Nanobody design against the GTP-binding protein EngB

The target is the probable GTP-binding protein EngB from an Acholeplasmataceae bacterium, or possibly one domain of it. The site lies in its C-terminal part, where strand and helix surfaces meet several loops and the chain's tail.

Target sequence: METKFLKSVFNMKQLDPKTLPEILLVGRSNVGKSSFINALLNRKNIARTSSTPGKTISLNYFQVSDGYFLVDAPGYGYAKRSKAMQDDFLNLMNSYLSLPNRIDLVLLLIDFRVGPTEDDLVMLNYLLERKLNFQIILTKADKVKMSERVKKLRMIEEKTYGIPHIITSAETKMGYNKVNELIKELITGGQNEK

Starting nanobody: QVQLQESGGGLVQAGGSLRLSCAASEHLDDFASLGWFRQAPGKEREFVAAIDVGDDKTYYADSVKGRFTISRDNAKRTQYLQMSSLKPEDTAVYYCAAQRFFSTSLEPSRFRYWGQGTQVTVSS

Predicted structure:
């Protein structure tokens, strides 16, 4: 799997024409999004190269082989943002998420140990309102005892309206084959009987 | 490869009933949503009914609400469309569909997997 960083996008005028399927990653700060990206793409430190937390608000584009763009959004819920930076964040995210026919799939990362925070639920409801395709990813599964897993899953399912999820761990690579299989189905398109 | 196969179409008089079946090549719980669409000659494919796999919540087009019922049987890997009080304007090719990803969109473009279609003809 060959992957390269393409660019950071700070506003919609900087978007290039869509030439490949676009998969957006969203998640709360500290959900393990950088570790998820690095494990998904089988690369070290690819996700940390473009900005420091709280300073720069951008969408970071990675091209994965000739198959798709992986778009890394700024983590939401970062408490140390200035008002100006929070406004920049909201403007960027609202503008990007509102584009018609741009985003093929959103991966919504939720920390399995904590379950959905209020910020996660705000993002989830926004995805529902925009009618975007999305898949919930429960991260850090290696941090959850097997004896607690059923109870945590039931609580998560209740708060997320029974929406299906994939359980993952960047440490063990649990669930990554399933995520890659779903991405592969997306980029090859669905069957068309006509 | 996901395969969907419809059956149960045919000719029926107005006011009559039919049940369409759609067999899937894998467990229905592997999908986020299942649905039925239809296409009359010269028209665009339109939404008929859908069911969310997680909570079995159902959705219907206004034109069929109260007359059509979507359901599923996981043991048989089959979804169903029960059609009642059929009208000539229900005449169309009916397609079953499935989607891996969750979305509140009911547009045909959001469904990835489709059956071959089954003809339903309602005579007056």
């Amino acid at each position: 799997m060959e992957t390269k960083f393409l660019k950071s996008v700070f506003n919609m005028k900087q978007l290039d024409p869509k030439t490949l399927p676009e998969i957006l990653l969203v998640g709360r700060s500290n959900v393990g999004k950088s570790s998820f990206i690095n494990a998904l793409l089988n690369r070290k430190n690819i996700a940390r190269t473009s900005s420091t937390p709280g300073k720069t608000i951008s969408l970071n584009y990675f091209q994965v082989s000739d198959g798709y763009f992986l778009v890394d959004a700024p983590g939401y819920g970062y408490a140390k943002r200035s008002k100006a930076m929070q406004d920049d964040f909201l403007n960027l995210m609202n503008s990007y998420l509102s584009l018609p026919n741009r985003i093929d799939l959103v991966l919504l990362l939720i920390d399995f140990r904590v379950g959905p925070t209020e910020d996660d639920l705000v993002m989830l409801n926004y995805l529902l309102e925009r009618k975007l395709n999305f898949q919930i990813i429960l991260t850090k599964a290696d941090k959850v005892k097997m004896s607690e897993r059923v109870k945590k899953l039931r609580m998560i399912e209740e708060k997320t309206y029974g929406i299906p999820h994939i359980i993952t761990s960047a440490e063990t690579k649990m669930g990554y084959n399933k995520v890659n299989e779903l991405i592969k189905e997306l980029i090859t398109g669905g069957q068309n009987e006509k | 490869q996901v395969q969907l196969q419809e059956s149960g179409g045919g000719l029926v008089q107005a006011g009559g009933s039919l049940r369409l079946s759609c067999a899937a090549s894998e467990h229905l719980d592997d999908f986020a949503s299942l649905g039925w669409f239809r296409q009359a000659p010269g028209k665009e494919r339109e939404f008929v009914a859908a069911i969310d796999v997680g909570d079995d919540k159902t959705y219907y087009a206004d034109s069929v609400k109260g007359r059509f019922t979507i359901s599923r049987d996981n043991a048989k890997r089959t979804q169903y469309l029960q059609m009642s009080s059929l009208k000539p304007e229900d005449t169309a090719v009916y397609y079953c569909a499935a989607q891996r990803f969750f979305s509140t969109s009911l547009e045909p473009s959001r469904f990835r997997y489709w059956g071959q279609g089954t003809q339903v003809t309602v005579s007056s």

Numbering is sequential along each chain and follows no antibody scheme. All structures and binding effects here come from computation rather than measurement.

The starting binder engages mainly through CDR3. Each design mutates the incumbent, the best binder so far.

1. D52L with F102S is predicted to be beneficial, and both are carried forward. The binder's Ser102 keeps the main-chain hydrogen bond and packing with target Phe134, but gives up the ring's contacts with target Leu128 and Ile163. Position 52, in CDR2, has no lasting target contact before or after. The contacts do not explain the gain, and neither mutation can be credited alone.

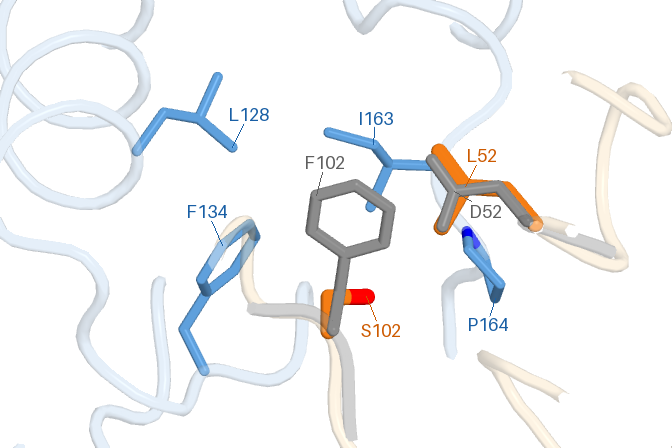
F102S and D52L with target Leu128, Phe134 and Ile163, showing old side chains in gray, new ones in orange and target residues in blue. Each close-up shows one of several predicted models, with close polar atoms joined by dashes; only those that persist from model to model count as bonds in the text.

2. With F101G and S103P, the modelled interface deteriorates sharply, and no reliable complex emerges. The incumbent's Phe101 rests against target Leu105, Asn133, Leu182 and Leu186, while its Ser103 hydrogen-bonds to the backbone of target Lys131. Glycine probably leaves the leucine patch uncovered, and proline cannot donate that bond.

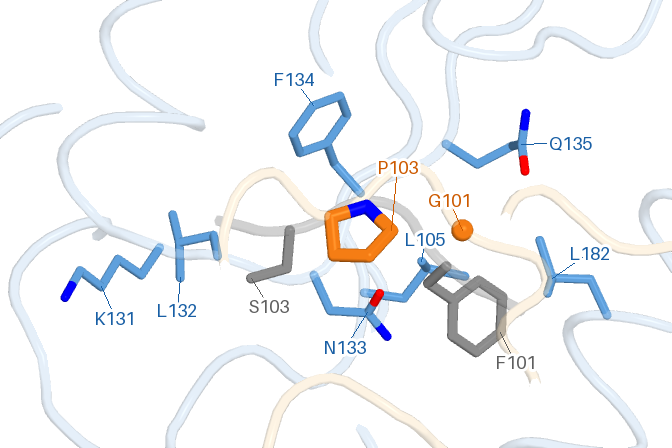
F101G and S103P with target Leu105, Lys131, Asn133 and Leu182.

3. The design carrying R100T and R112W is predicted to bind far worse, and its placement is uncertain. The incumbent's Arg100 lies along target Leu182 and forms a salt bridge with Glu185, while its Arg112 only grazes the tail region. Threonine lacks the necessary reach and charge, though the bulky tryptophan may also contribute.

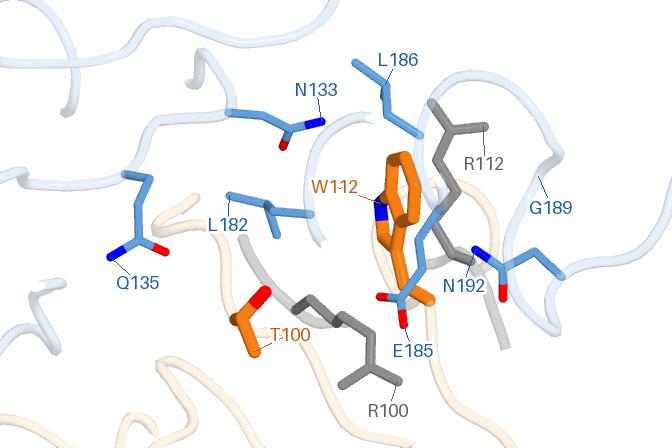
R100T and R112W with target Leu182, Glu185, Leu186 and Gly189.

4. S102F with T104K is predicted to be deleterious. The restored ring regains target Leu128 and Ile163. The binder's Lys104 still touches Leu128 but loses threonine's hydrogen bond to that residue's backbone. A short hydroxyl side chain may suit this spot better, although either mutation could be responsible.

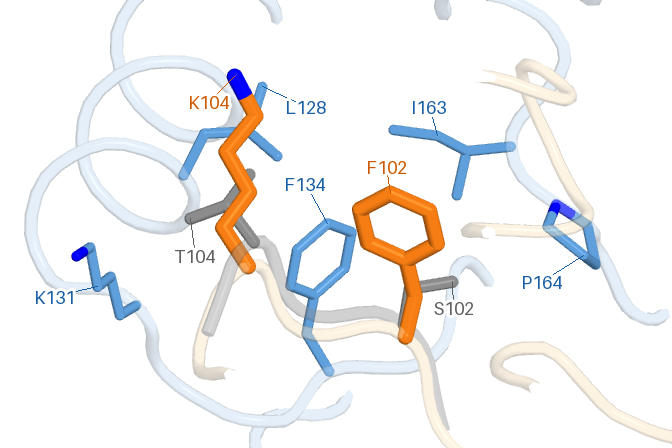
S102F and T104K with target Leu128, Phe134 and Ile163.

5. D55F and F101M improve the modelled interface, giving a new incumbent. In CDR2, Asp55 only brushes target Tyr161 and Gly162, whereas Phe55 settles against target Leu128 and Tyr161, plausibly a good hydrophobic match. The binder's Met101 keeps target Leu105 and Asn133 but releases Leu182 and Leu186. This comparison does not separate the two effects.

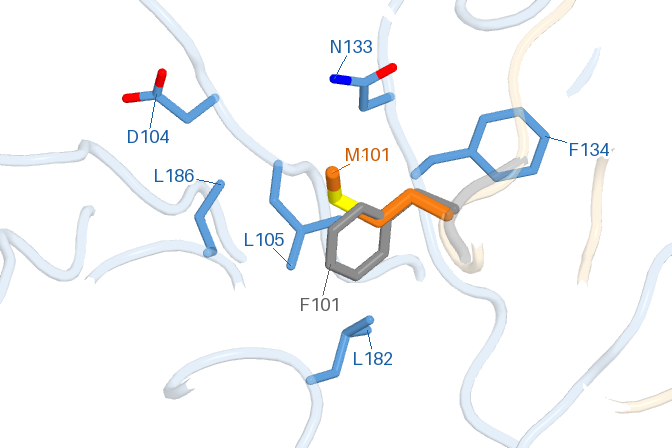
F101M with target Leu105, Asn133, Leu182 and Leu186.

6. With M101F and Y113S, the nanobody is predicted to bind worse. Phenylalanine recovers target Leu182 and Leu186, but the hydrogen bond from binder Tyr113 to target Glu185 disappears. Serine also has a hydroxyl, yet is probably too short to bring it to the carboxylate.

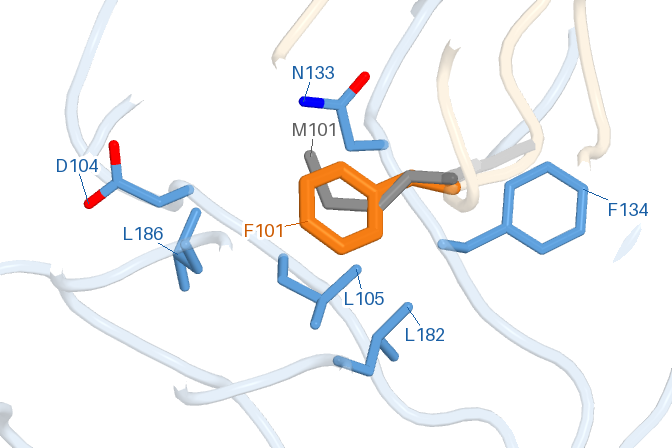
M101F with target Leu105, Asn133, Leu182 and Leu186.

7. T104G with E107D is predicted to be strongly deleterious. The binder's Gly104 trades threonine's packing and hydrogen bond with target Leu128 for a bond from its own backbone to target Lys131. Neighbouring Ser103 loses its bond to Lys131, suggesting that the loop rearranges. Binder position 107 has no persistent target contact in either form, but could act indirectly.

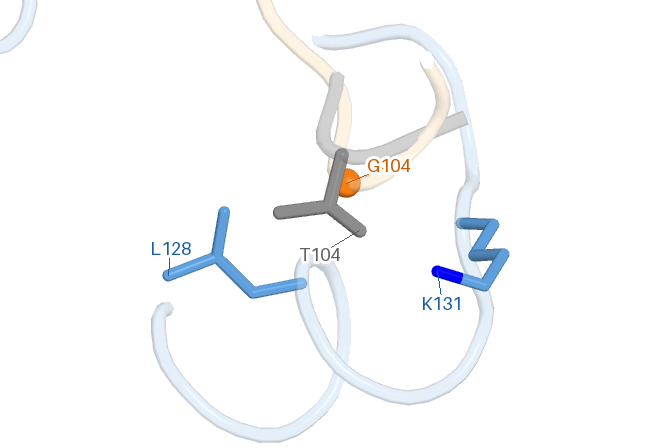
T104G with target Leu128 and Lys131.

8. G54E and F111Y make the modelled interface deteriorate greatly, leaving no dependable binding mode. The incumbent's Gly54, in CDR2, skims the target loop from Tyr161 to Pro164, where a glutamate may not fit. Its Phe111, in CDR3, does not steadily engage the target, so any effect there may come through the binder's own structure.

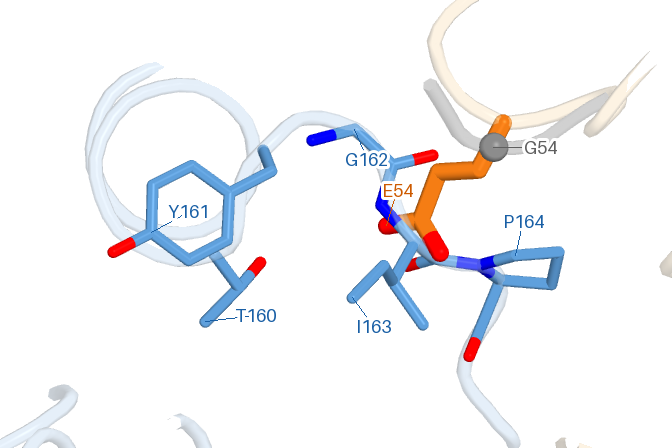
G54E laid onto the earlier design's pose, with target Tyr161, Gly162, Ile163 and Pro164.

9. The G54N and F55W design is predicted to bind much worse and cannot be placed with confidence. Both mutations enlarge CDR2 where the incumbent's Gly54 approaches the target loop and its Phe55 meets target Leu128 and Tyr161. Crowding by either side chain is a plausible cause.

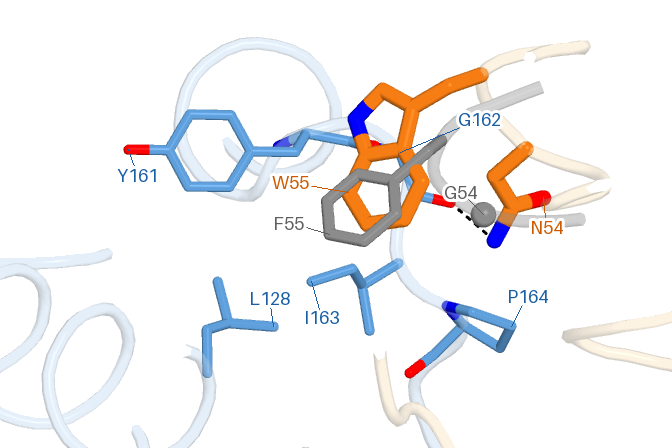
G54N and F55W with target Leu128, Tyr161 and Gly162.

10. M101F alone is predicted to be neutral, so Met101 stays. The ring adds contact with target Leu182 and Leu186 for no clear benefit. This points to Y113S as the cause of the loss in design 6, and to D55F as the source of the gain in design 5.

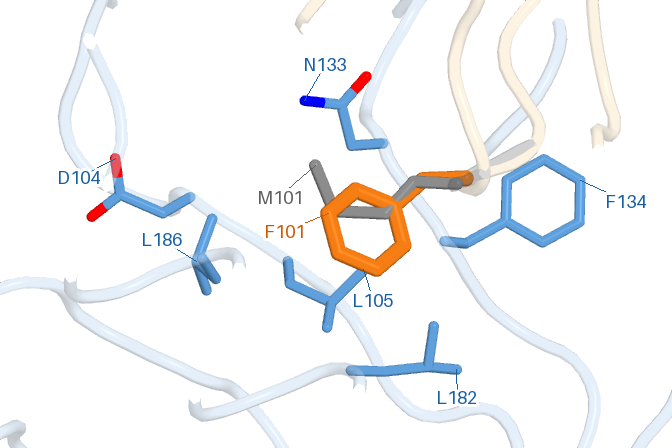
M101F beside target Leu105, Asn133, Leu182 and Leu186.

11. G54Y with F111G is predicted to be highly deleterious, with no trustworthy complex. Tyrosine puts a large ring where the incumbent's glycine lightly touches the target's Tyr161 loop. The binder's Phe111 has no stable target contact to lose, but removing its ring could loosen CDR3.

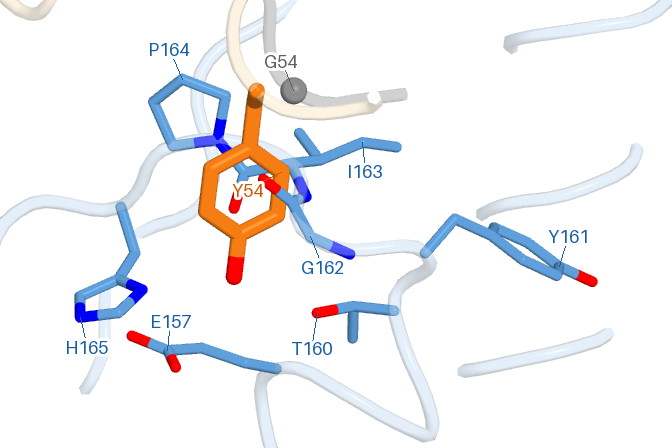
G54Y laid onto the earlier design's pose, with target Tyr161, Gly162, Pro164 and His165.

12. Under S102F and T104S, the modelled interface deteriorates severely and its geometry becomes uncertain. The incumbent's Ser102 and Thr104 bond to the backbones of target Phe134 and Leu128, respectively. Ser104 retains a hydroxyl but lacks the methyl group that may help seat it, and the ring at 102 might compete with binder Phe55 for room near target Leu128.

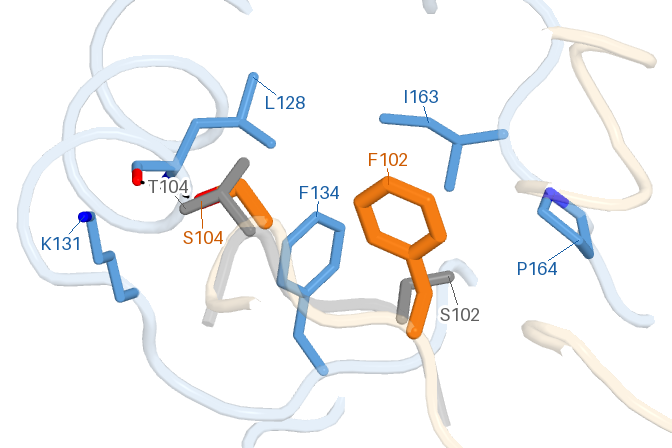
S102F and T104S with target Leu128, Phe134 and Ile163.

13. Carrying G54R and S103A, the nanobody is predicted to bind far worse and has no convincing placement. Alanine removes the hydroxyl from binder Ser103, which bonds to the backbone of target Lys131 and Leu132. Arginine adds bulk and charge beside the target's Tyr161 loop. Either could account for the loss.

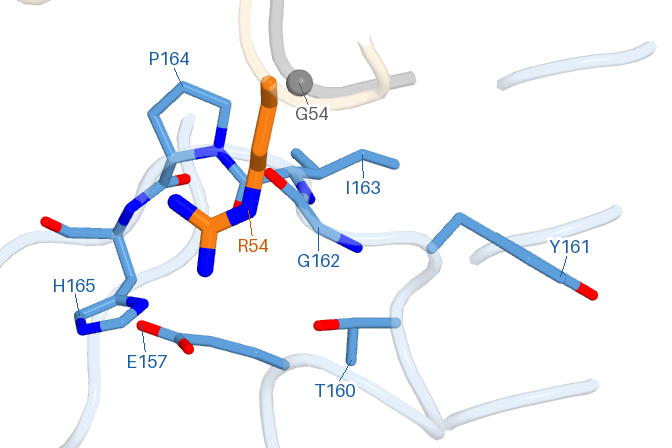
G54R laid onto the earlier design's pose, with target Glu157, Tyr161 and Pro164.

14. S102I with Y113S is predicted to be very deleterious, and the new contacts cannot be assigned. Y113S again removes the tyrosine that reaches target Glu185. The loss exceeds that in design 6, suggesting that branched isoleucine also disturbs the main-chain pairing between binder position 102 and target Phe134.

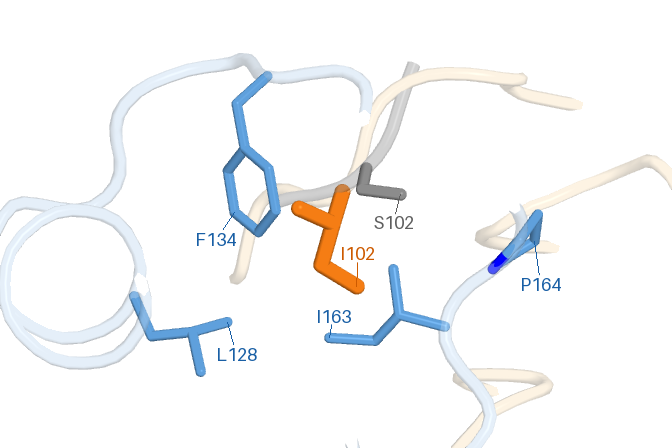
S102I with target Leu128, Phe134 and Ile163.

15. With G54A and R100K, the modelled interface deteriorates drastically, yielding no reliable arrangement. Lysine keeps the charge but may not reproduce arginine's fit against target Leu182 and Glu185. At binder position 54, even a methyl group might crowd the target loop or disfavor a turn that glycine allows.

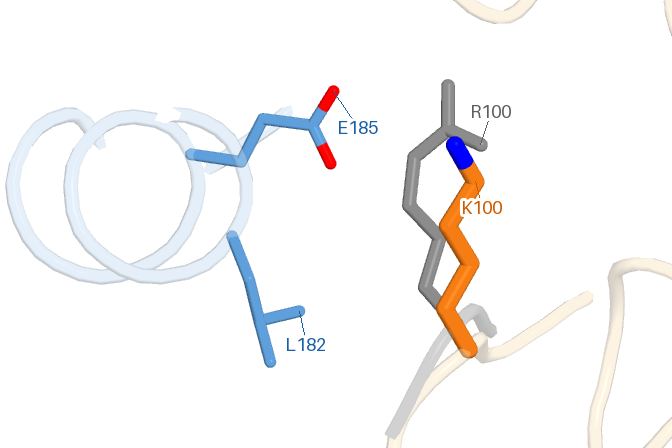
R100K with target Leu182 and Glu185.

16. R112H alone is predicted to be deleterious. The incumbent's Arg112 makes only glancing contact around the target's tail. Histidine sits against target Leu186 and forms a main-chain hydrogen bond with Gln191, so the contacts do not explain the loss. Arginine's charge or flexibility may matter near target Glu185.

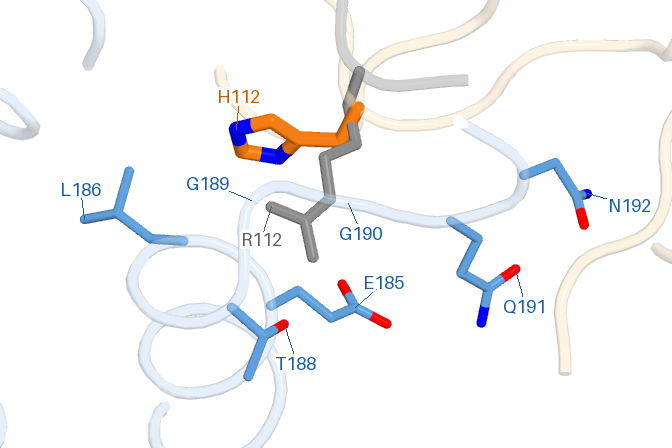
R112H with target Glu185, Leu186 and Gln191.

17. With M101V, the nanobody is predicted to bind better, and the mutation is kept. Valine preserves methionine's contacts with target Leu105 and Asn133 and adds Leu182. Phenylalanine also reaches Leu182 without a gain, so the benefit probably reflects valine's compact shape more than the extent of contact.

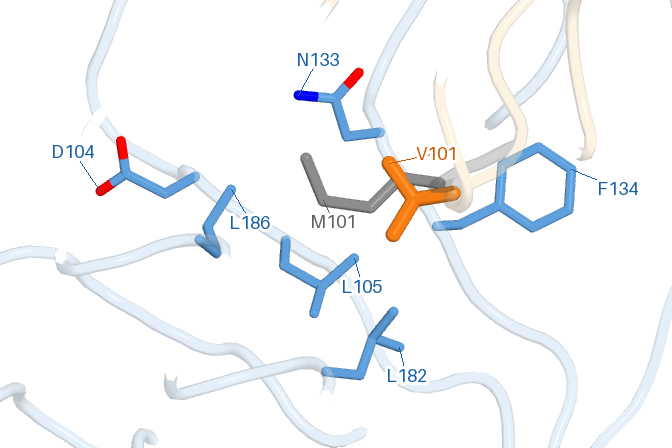
M101V with target Leu105, Asn133 and Leu182.

Design 17 is the best overall, differing from the start by D52L, D55F, F101V and F102S. It is predicted to bind far better than the starting nanobody, with moderate confidence in the modelled interface.

Final nanobody: QVQLQESGGGLVQAGGSLRLSCAASEHLDDFASLGWFRQAPGKEREFVAAILVGFDKTYYADSVKGRFTISRDNAKRTQYLQMSSLKPEDTAVYYCAAQRVSSTSLEPSRFRYWGQGTQVTVSS

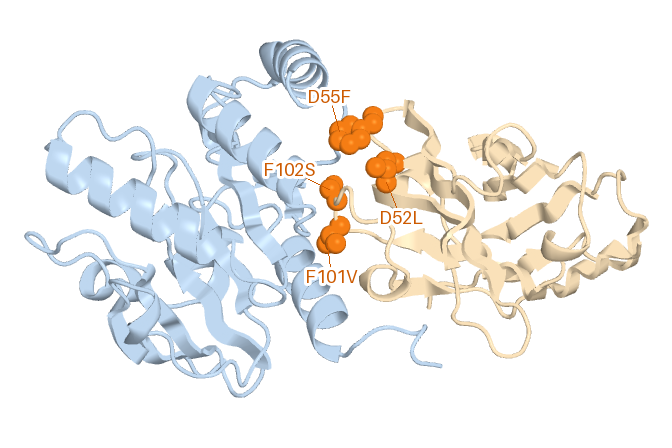
The final complex, with the target in pale blue, the binder in pale orange and side chains that differ from the start as orange spheres.

Against this target, the predictions favor a CDR3 that hydrogen-bonds to exposed backbone using small polar residues: binder Ser102 to target Phe134, Ser103 to Lys131 and Leu132, and Thr104 to Leu128. They also favor hydrophobic support on either side, with compact Val101 against target Leu105 and Leu182, and aromatic Phe55 against target Leu128, Tyr161 and Ile163. Around target Glu185 and the tail, they prefer the long charged or polar side chains of binder Arg100, Arg112 and Tyr113. The binder's Leu52 is retained, but its contribution is unresolved.

The predictions argue against shortening binder Arg112 or Tyr113. Every design that replaces binder Gly54, Arg100, Ser103 or Thr104, or enlarges Ser102, also fares worse, although each carries a second mutation that may share the blame. Bulk added just to gain contacts is not favored either, since a smaller side chain that fits can be predicted to bind better.